Researcher: Which surface of the target does the binder cover?

Modeller: The target is a bacterial restriction endonuclease type II-like domain-containing protein. Two helices of a 70-residue minibinder cover a patch that includes a helix, a neighbouring strand and a loop bearing a tryptophan. None of these binders has been made or tested; every structure and outcome is computed.

Researcher: The target sequence is: MEHLSSFARYVERLGIYAADAPTHEDYGPQYPPVANPEQVSHWEHALYQALYARGLKPRVQHPVEQYTLDFGLFDGNRKLNIEVDGERYHREWDGELARRDVIRNQRLIELGWDVMRFWVYQVRDELDQCLDRIQTWAESSHG

The starting binder is: MISPEDEEALEIARRAVETNRLIVARQGLPFSLEGDPDDPELRYDYEMNKQVREYLSRPGLAERFRERLQ

Modelled complex:
Amino acid sequence: MEHLSSFARYVERLGIYAADAPTHEDYGPQYPPVANPEQVSHWEHALYQALYARGLKPRVQHPVEQYTLDFGLFDGNRKLNIEVDGERYHREWDGELARRDVIRNQRLIELGWDVMRFWVYQVRDELDQCLDRIQTWAESSHG
Amino acid sequence: MISPEDEEALEIARRAVETNRLIVARQGLPFSLEGDPDDPELRYDYEMNKQVREYLSRPGLAERFRERLQ
Repeated sequence: MEHLSSFARYVERLGIYAADAPTHEDYGPQYPPVANPEQVSHWEHALYQALYARGLKPRVQHPVEQYTLDFGLFDGNRKLNIEVDGERYHREWDGELARRDVIRNQRLIELGWDVMRFWVYQVRDELDQCLDRIQTWAESSHG
Repeated sequence: MISPEDEEALEIARRAVETNRLIVARQGLPFSLEGDPDDPELRYDYEMNKQVREYLSRPGLAERFRERLQ
């Protein structure tokens, strides 16, 4: 009965994919090394350090399908994408960038992600408020 | 008459606002079409919607955009 072997391998791959979800690892208080460090803004470094100081330990440059998330924060079955958006993107409307963002965010929602977006100036000038919103999300999953 | 390019831009803008509506709804936050520059929780929406309106600043497009969001 070898026809079940292909199905068993398919189920195994699905289980391996779920079991291979990134495990929580304490990278420490500094933004960890990544493959493309020039693609990480100063504000992502600042946000990571502040999140770590609050006991929130996000993953950085987290891959989901073809997308790379600035941050992924996991809490049980819940997952949060945190993005820091540059002021230039939203001061200069670009239809192609807007289409790409729509497709990305719709896909993340379909995959069960919550999405939280901040402008650079919010991280720069209102960091505690950004952290409070993120911490509220993390704490509500435990209520 | 709205050109084909403007129709495409309006549809992209509509989809962007609808996606933001879904994002905030999943977090139990109120959605505001205009946003509120004085409320930190609605400031992202305010800036995004403002940039969309400025991009679509030709006569009547902003009004038609709001009608599309219905």

Each step mutates the best binder so far, which we call the reference. Evaluate the effect of T19E on affinity.

Modeller: Binder T19, in helix 1, rests against target N105 and Q106 and hydrogen bonds to Q106. Predicted affinity falls sharply. The variant has no reliable placement, but a longer, charged side chain probably fits poorly against these neutral amides.

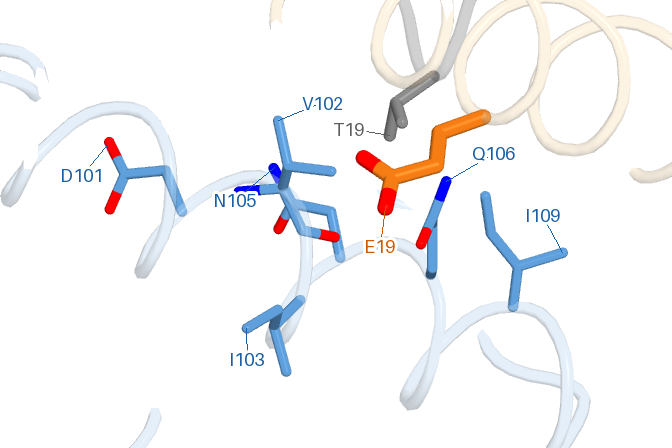
T19E beside target N105 and Q106, with the old side chain gray, the new one orange and target residues blue. Only one of the repeated predictions is pictured each time, with dashes for its possible hydrogen bonds; the text follows the consensus of the predictions, so the two can differ.

Researcher: Does N20Y cost us anything in binding?

Modeller: Binder N20, in helix 1, hydrogen bonds to target R117. Yes, predicted binding drops. How this variant sits is uncertain; the tyrosine ring may be too bulky for a space that suits a small amide.

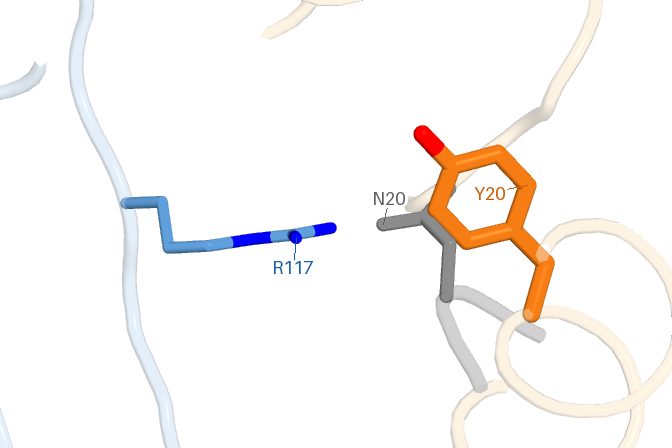
N20Y beside target R117.

Researcher: True or false: Q27V changes binding very little.

Modeller: Binder Q27, in helix 1, hydrogen bonds to the backbone of target V115 in the strand. False; modelled binding deteriorates greatly, and no dependable pose emerges. Valine's side chain is shorter and cannot hydrogen bond, so it probably leaves that backbone without a partner.

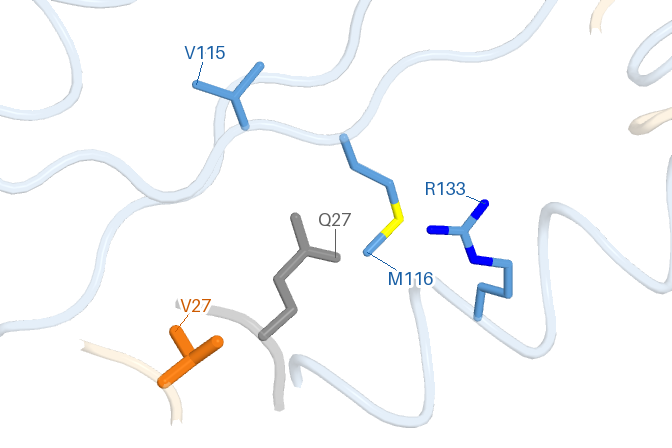
Q27V with target V115 and M116.

Researcher: Does E8R undermine what the reference already does well?

Modeller: Binder E8, in helix 1, forms a salt bridge with target R99. Yes, it undermines predicted binding. The new contacts are unresolved, but reversing the charge likely turns an attraction into a repulsion.

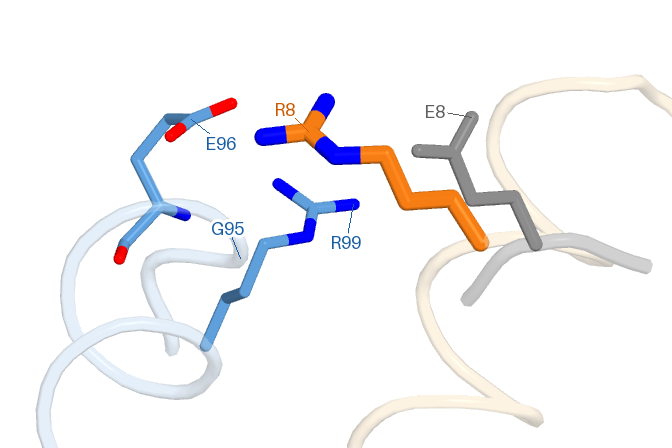
E8R near target E96 and R99.

Researcher: Compare Q51N with the reference: which binds more tightly?

Modeller: Binder Q51, in helix 2, hydrogen bonds to the backbone of target H90 and R91 and leans on R91. The variant is predicted to bind more tightly and becomes the reference. N51 keeps the bond to target R91 and touches E92. Elsewhere, target R117 trades its hydrogen bond with binder N20 for one with binder Y44, and binder Q27 meets target D114. A shorter side chain may let the helix settle more comfortably.

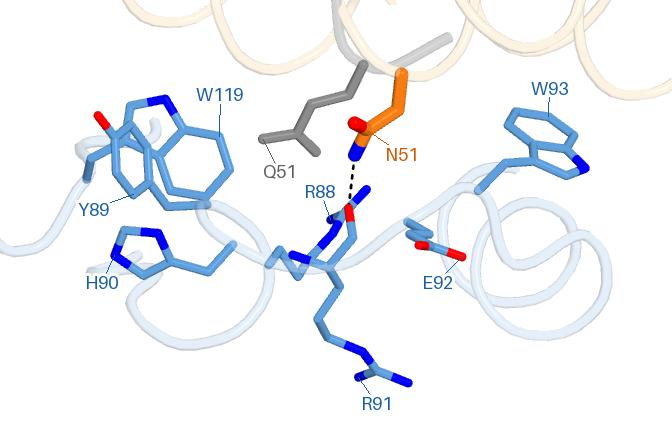
Q51N with target H90, R91 and E92.

Researcher: With N51 in place, evaluate the effect of Q27E on affinity.

Modeller: Binder Q27 now lies against target D114 while bonding to the V115 backbone. Computed affinity decreases steeply, with no trustworthy arrangement of the complex. Glutamate has glutamine's reach, but cannot donate a side-chain hydrogen bond and would bring negative charge near target D114. Together with Q27V, this suggests the amide itself matters.

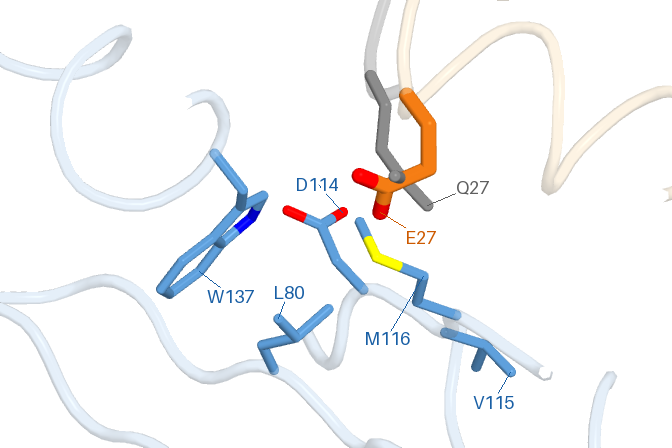
Q27E beside target D114 and V115.

Researcher: Does Y44E cost us any binding?

Modeller: Binder Y44, in helix 2, hydrogen bonds to target D85 and R117 and nestles against both, plus F118 and W119. Yes, the predicted loss is large, and the binder's position becomes unclear. Glutamate probably cannot replace the broad surface that the aromatic ring lays over the strand.

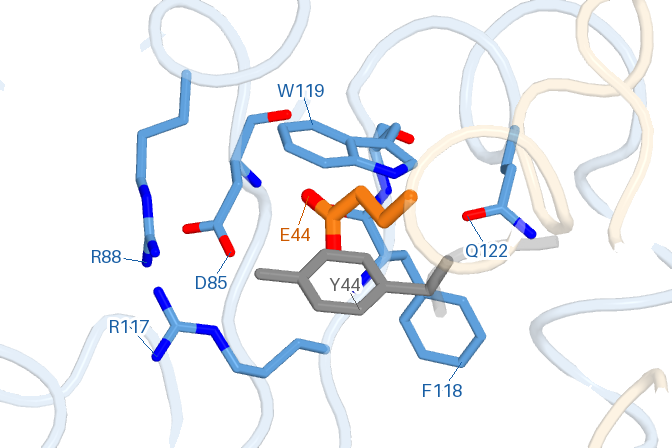
Y44E among target D85, R117, F118 and W119.

Researcher: True or false: E47V makes little difference to binding.

Modeller: Binder E47, in helix 2, sits against target W119. False; predicted binding is far weaker. There is no convincing pose to inspect. Valine branches right next to the backbone, which may strain the helix or crowd the target's tryptophan.

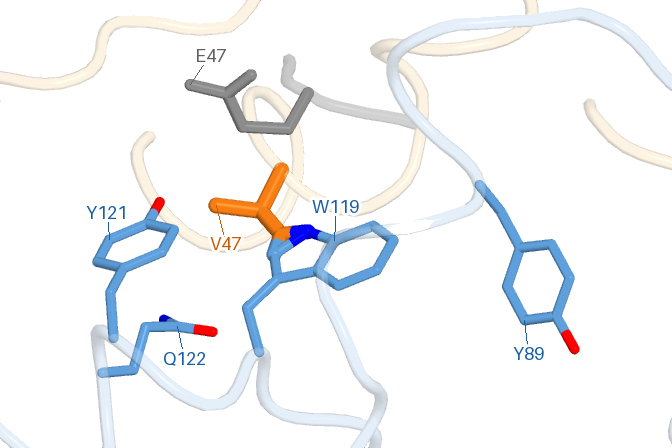
E47V with target W119, Y121 and Q122.

Researcher: Does N51P undermine what the reference does well?

Modeller: Binder N51 bonds to the backbone of target R91 and touches E92. No, it builds on the predicted binding, and P51 is carried forward. Proline lies against target W119, and its backbone hydrogen bonds to target W93. Binder Y44 gains a bond to the target R117 backbone while losing the one to D85, and the backbone of binder E47 bonds to target W119. Proline often disrupts helices, but here its compact ring may allow a snugger fit by the two tryptophans.

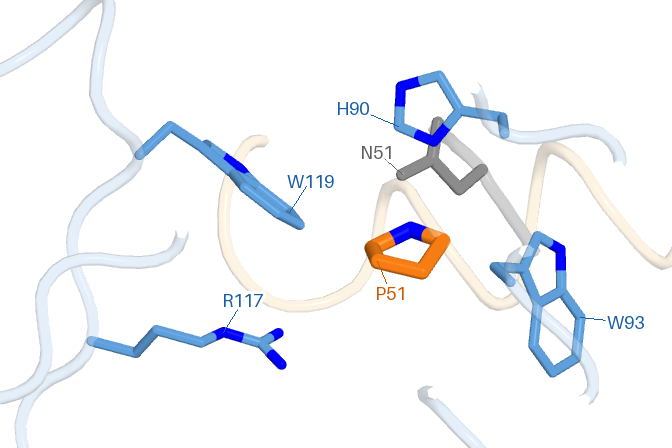
N51P with target W93 and W119.

Researcher: Which binds more tightly, the E47A variant or the reference?

Modeller: Besides that backbone bond, binder E47 now contacts target W119, Y121 and Q122 and hydrogen bonds to Y121. Neither; their predicted binding looks equivalent, so the reference keeps E47. Alanine retains just the backbone bond to target W119, while binder R43 gains a hydrogen bond to target Q129. The glutamate side chain seems dispensable, which points to shape as valine's problem, although that step preceded P51.

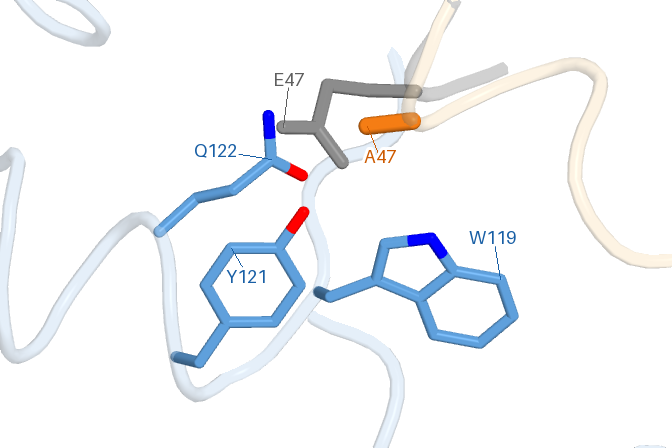
E47A beside target W119, Y121 and Q122.

Researcher: Evaluate what Y44K does to affinity.

Modeller: In this reference, binder Y44 bonds to the backbone of target R117 and rests on R133. Expected affinity decreases greatly, and the binder cannot be placed with confidence. Lysine would put positive charge near two target arginines. Since both charged replacements fare badly, the missing ring is the likelier common cause.

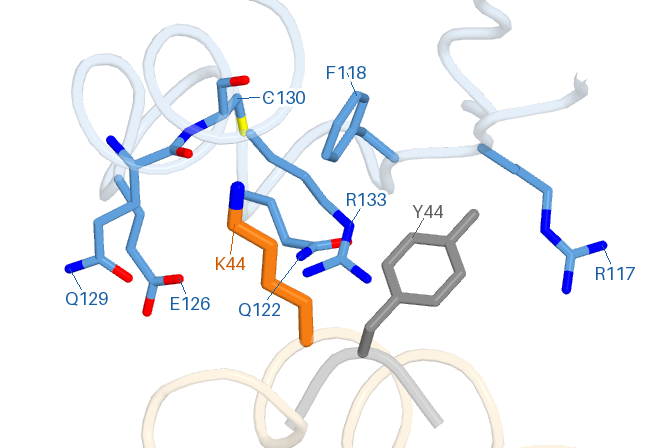
Y44K among target R117, F118 and R133.

Researcher: Is there a binding cost to I12V?

Modeller: Binder I12, in helix 1, presses against target A98 and R99. Yes, modelled binding weakens. Valine touches the same two residues, so the local contacts do not explain it. Further away, binder P51 loses contact with target W119, and binder E47 loses its backbone bond to that residue, perhaps reflecting a subtle change in seating.

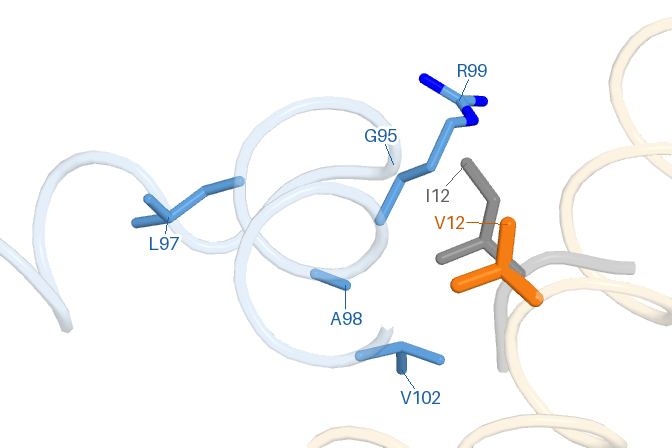
I12V next to target A98 and R99.

Researcher: True or false: P51I leaves binding much as it is.

Modeller: Binder P51 touches target W119 and bonds through its backbone to target W93. False; computed binding deteriorates. Isoleucine contacts target H90, R91, E92 and W93, but binder Y44 and E47 lose their hydrogen bonds to the target strand. The larger side chain may hold helix 2 away from that strand, despite touching more residues itself.

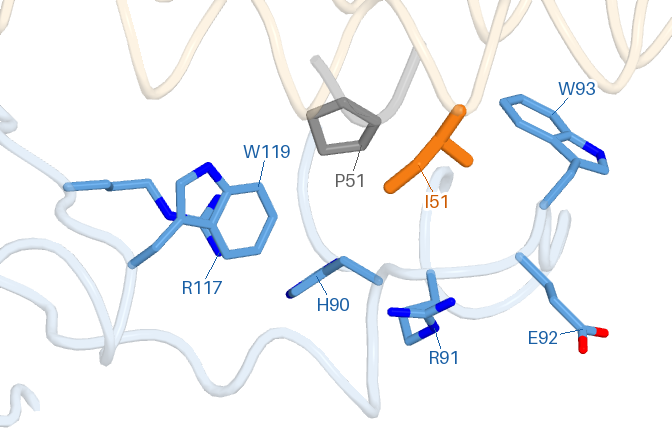
P51I with target H90, R91, E92, W93 and W119.

Researcher: Does E47K undermine the reference's binding?

Modeller: Binder E47 still lies against target W119, Y121 and Q122, with hydrogen bonds to the first two. Yes, it is predicted to weaken binding. Lysine stays against target W119 and Y121 and forms a salt bridge with E87, but the whole binder shifts. Binder R15 loses its bond to target Q106, and binder R26 its bond to the target G112 backbone. The new charge pair apparently does not repay the disturbance along helix 1.

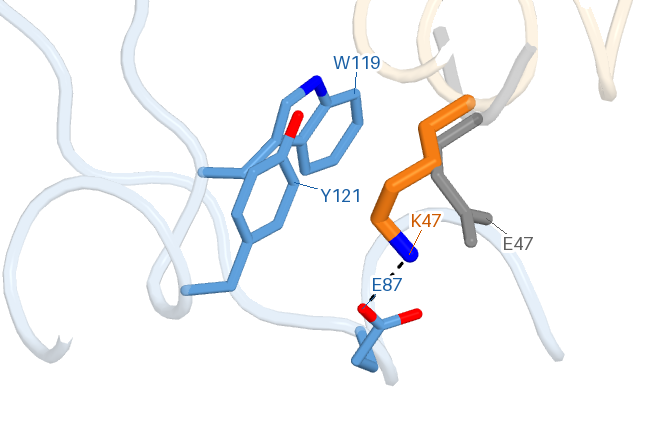
E47K with target E87, W119 and Y121.

Researcher: Compare A9N with the reference: which holds the target more tightly?

Modeller: Binder A9, in helix 1, has no consistent contact with the target. The variant does, by a wide predicted margin, and it becomes the reference. N9 both hydrogen bonds to target W93 and lies against it. Binder E54 also gains contact with target E92 and a bond to the W93 backbone, although binder E47 comes near the like charge of target E126. Asparagine probably supplies the reach and polar group that alanine lacks, helping both helices close around the loop.

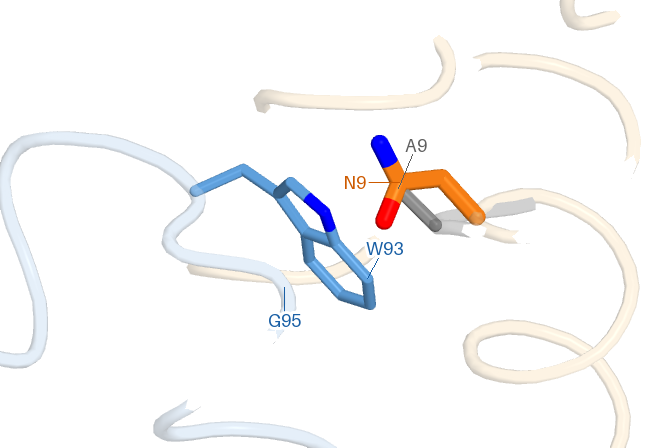
A9N beside target W93 and G95.

Researcher: With N9 in place, evaluate the effect of I12T on affinity.

Modeller: Binder I12 now touches target W93, A98 and R99. There is no discernible effect on predicted affinity, so I12 stays. Threonine keeps all three contacts. They do not explain why it is tolerated when the similarly sized valine is not; nearby binder N9 may make the position more forgiving.

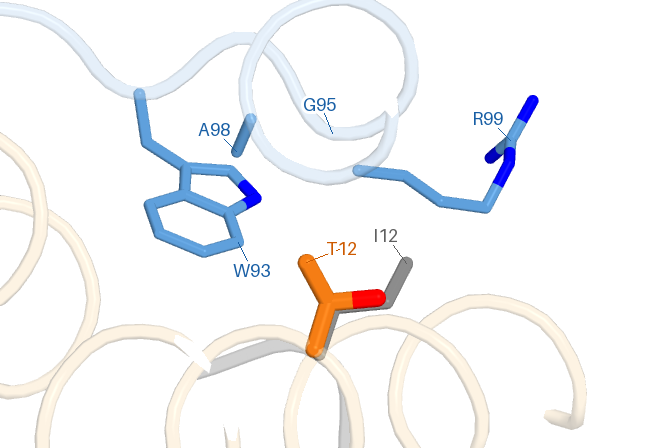
I12T among target W93, A98 and R99.

Researcher: Does L29F cost us anything in binding?

Modeller: Binder L29 lies in a loop and only grazes target R133. Yes, predicted binding suffers heavily, and no well-defined complex results. So faint a contact does not account for that. The rigid ring might crowd the target or disturb the binder's own fold.

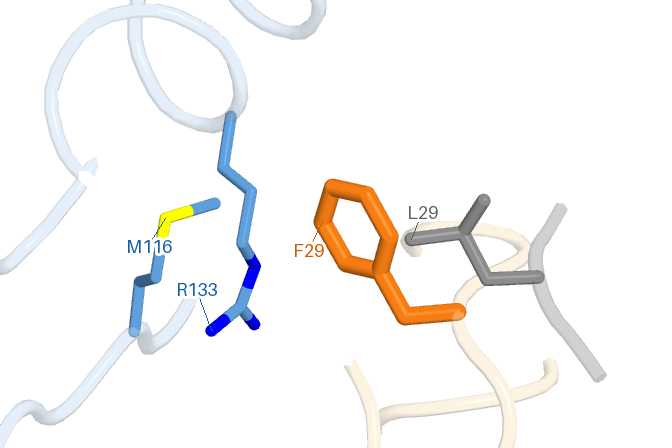
L29F near target M116 and R133.

Researcher: Which design comes out best overall?

Modeller: The one carrying A9N and Q51P relative to the start, with far better predicted binding and a confidently modelled interface. Its sequence is: MISPEDEENLEIARRAVETNRLIVARQGLPFSLEGDPDDPELRYDYEMNKPVREYLSRPGLAERFRERLQ

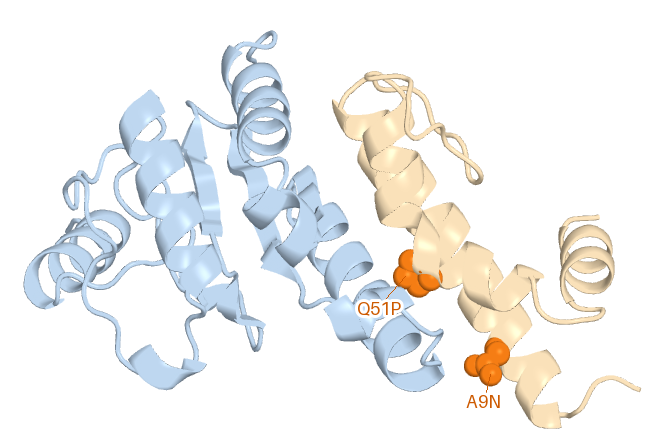
The whole final complex, with the target pale blue, the binder pale orange and the changed binder side chains, N9 and P51, as orange spheres.

Researcher: What does this target want from a binder?

Modeller: The predictions favor surrounding target W93, with a hydrogen-bonding asparagine at binder position 9 alongside packing from I12, A13, V52 and Y55. At binder position 51 they favor a compact residue, with proline against target W119 the best of those tried. Along the target strand, they prefer a neutral amide at binder position 27 and tyrosine at 44, each bonding to the target's backbone, and the small amide at 20 over a bulky ring. Against the target helix, they favor an acid at binder position 8 facing target R99, and a small polar threonine at 19 facing target Q106.

Binder position 47 accepts glutamate or alanine, and 12 accepts isoleucine or, with N9 present, threonine. On the binder, the predictions argue against reversing the charge at 8, adding charge at 19, 27 or 44, valine at 12, 27 or 47, lysine at 47, isoleucine in place of P51, and aromatic bulk at 20 or 29.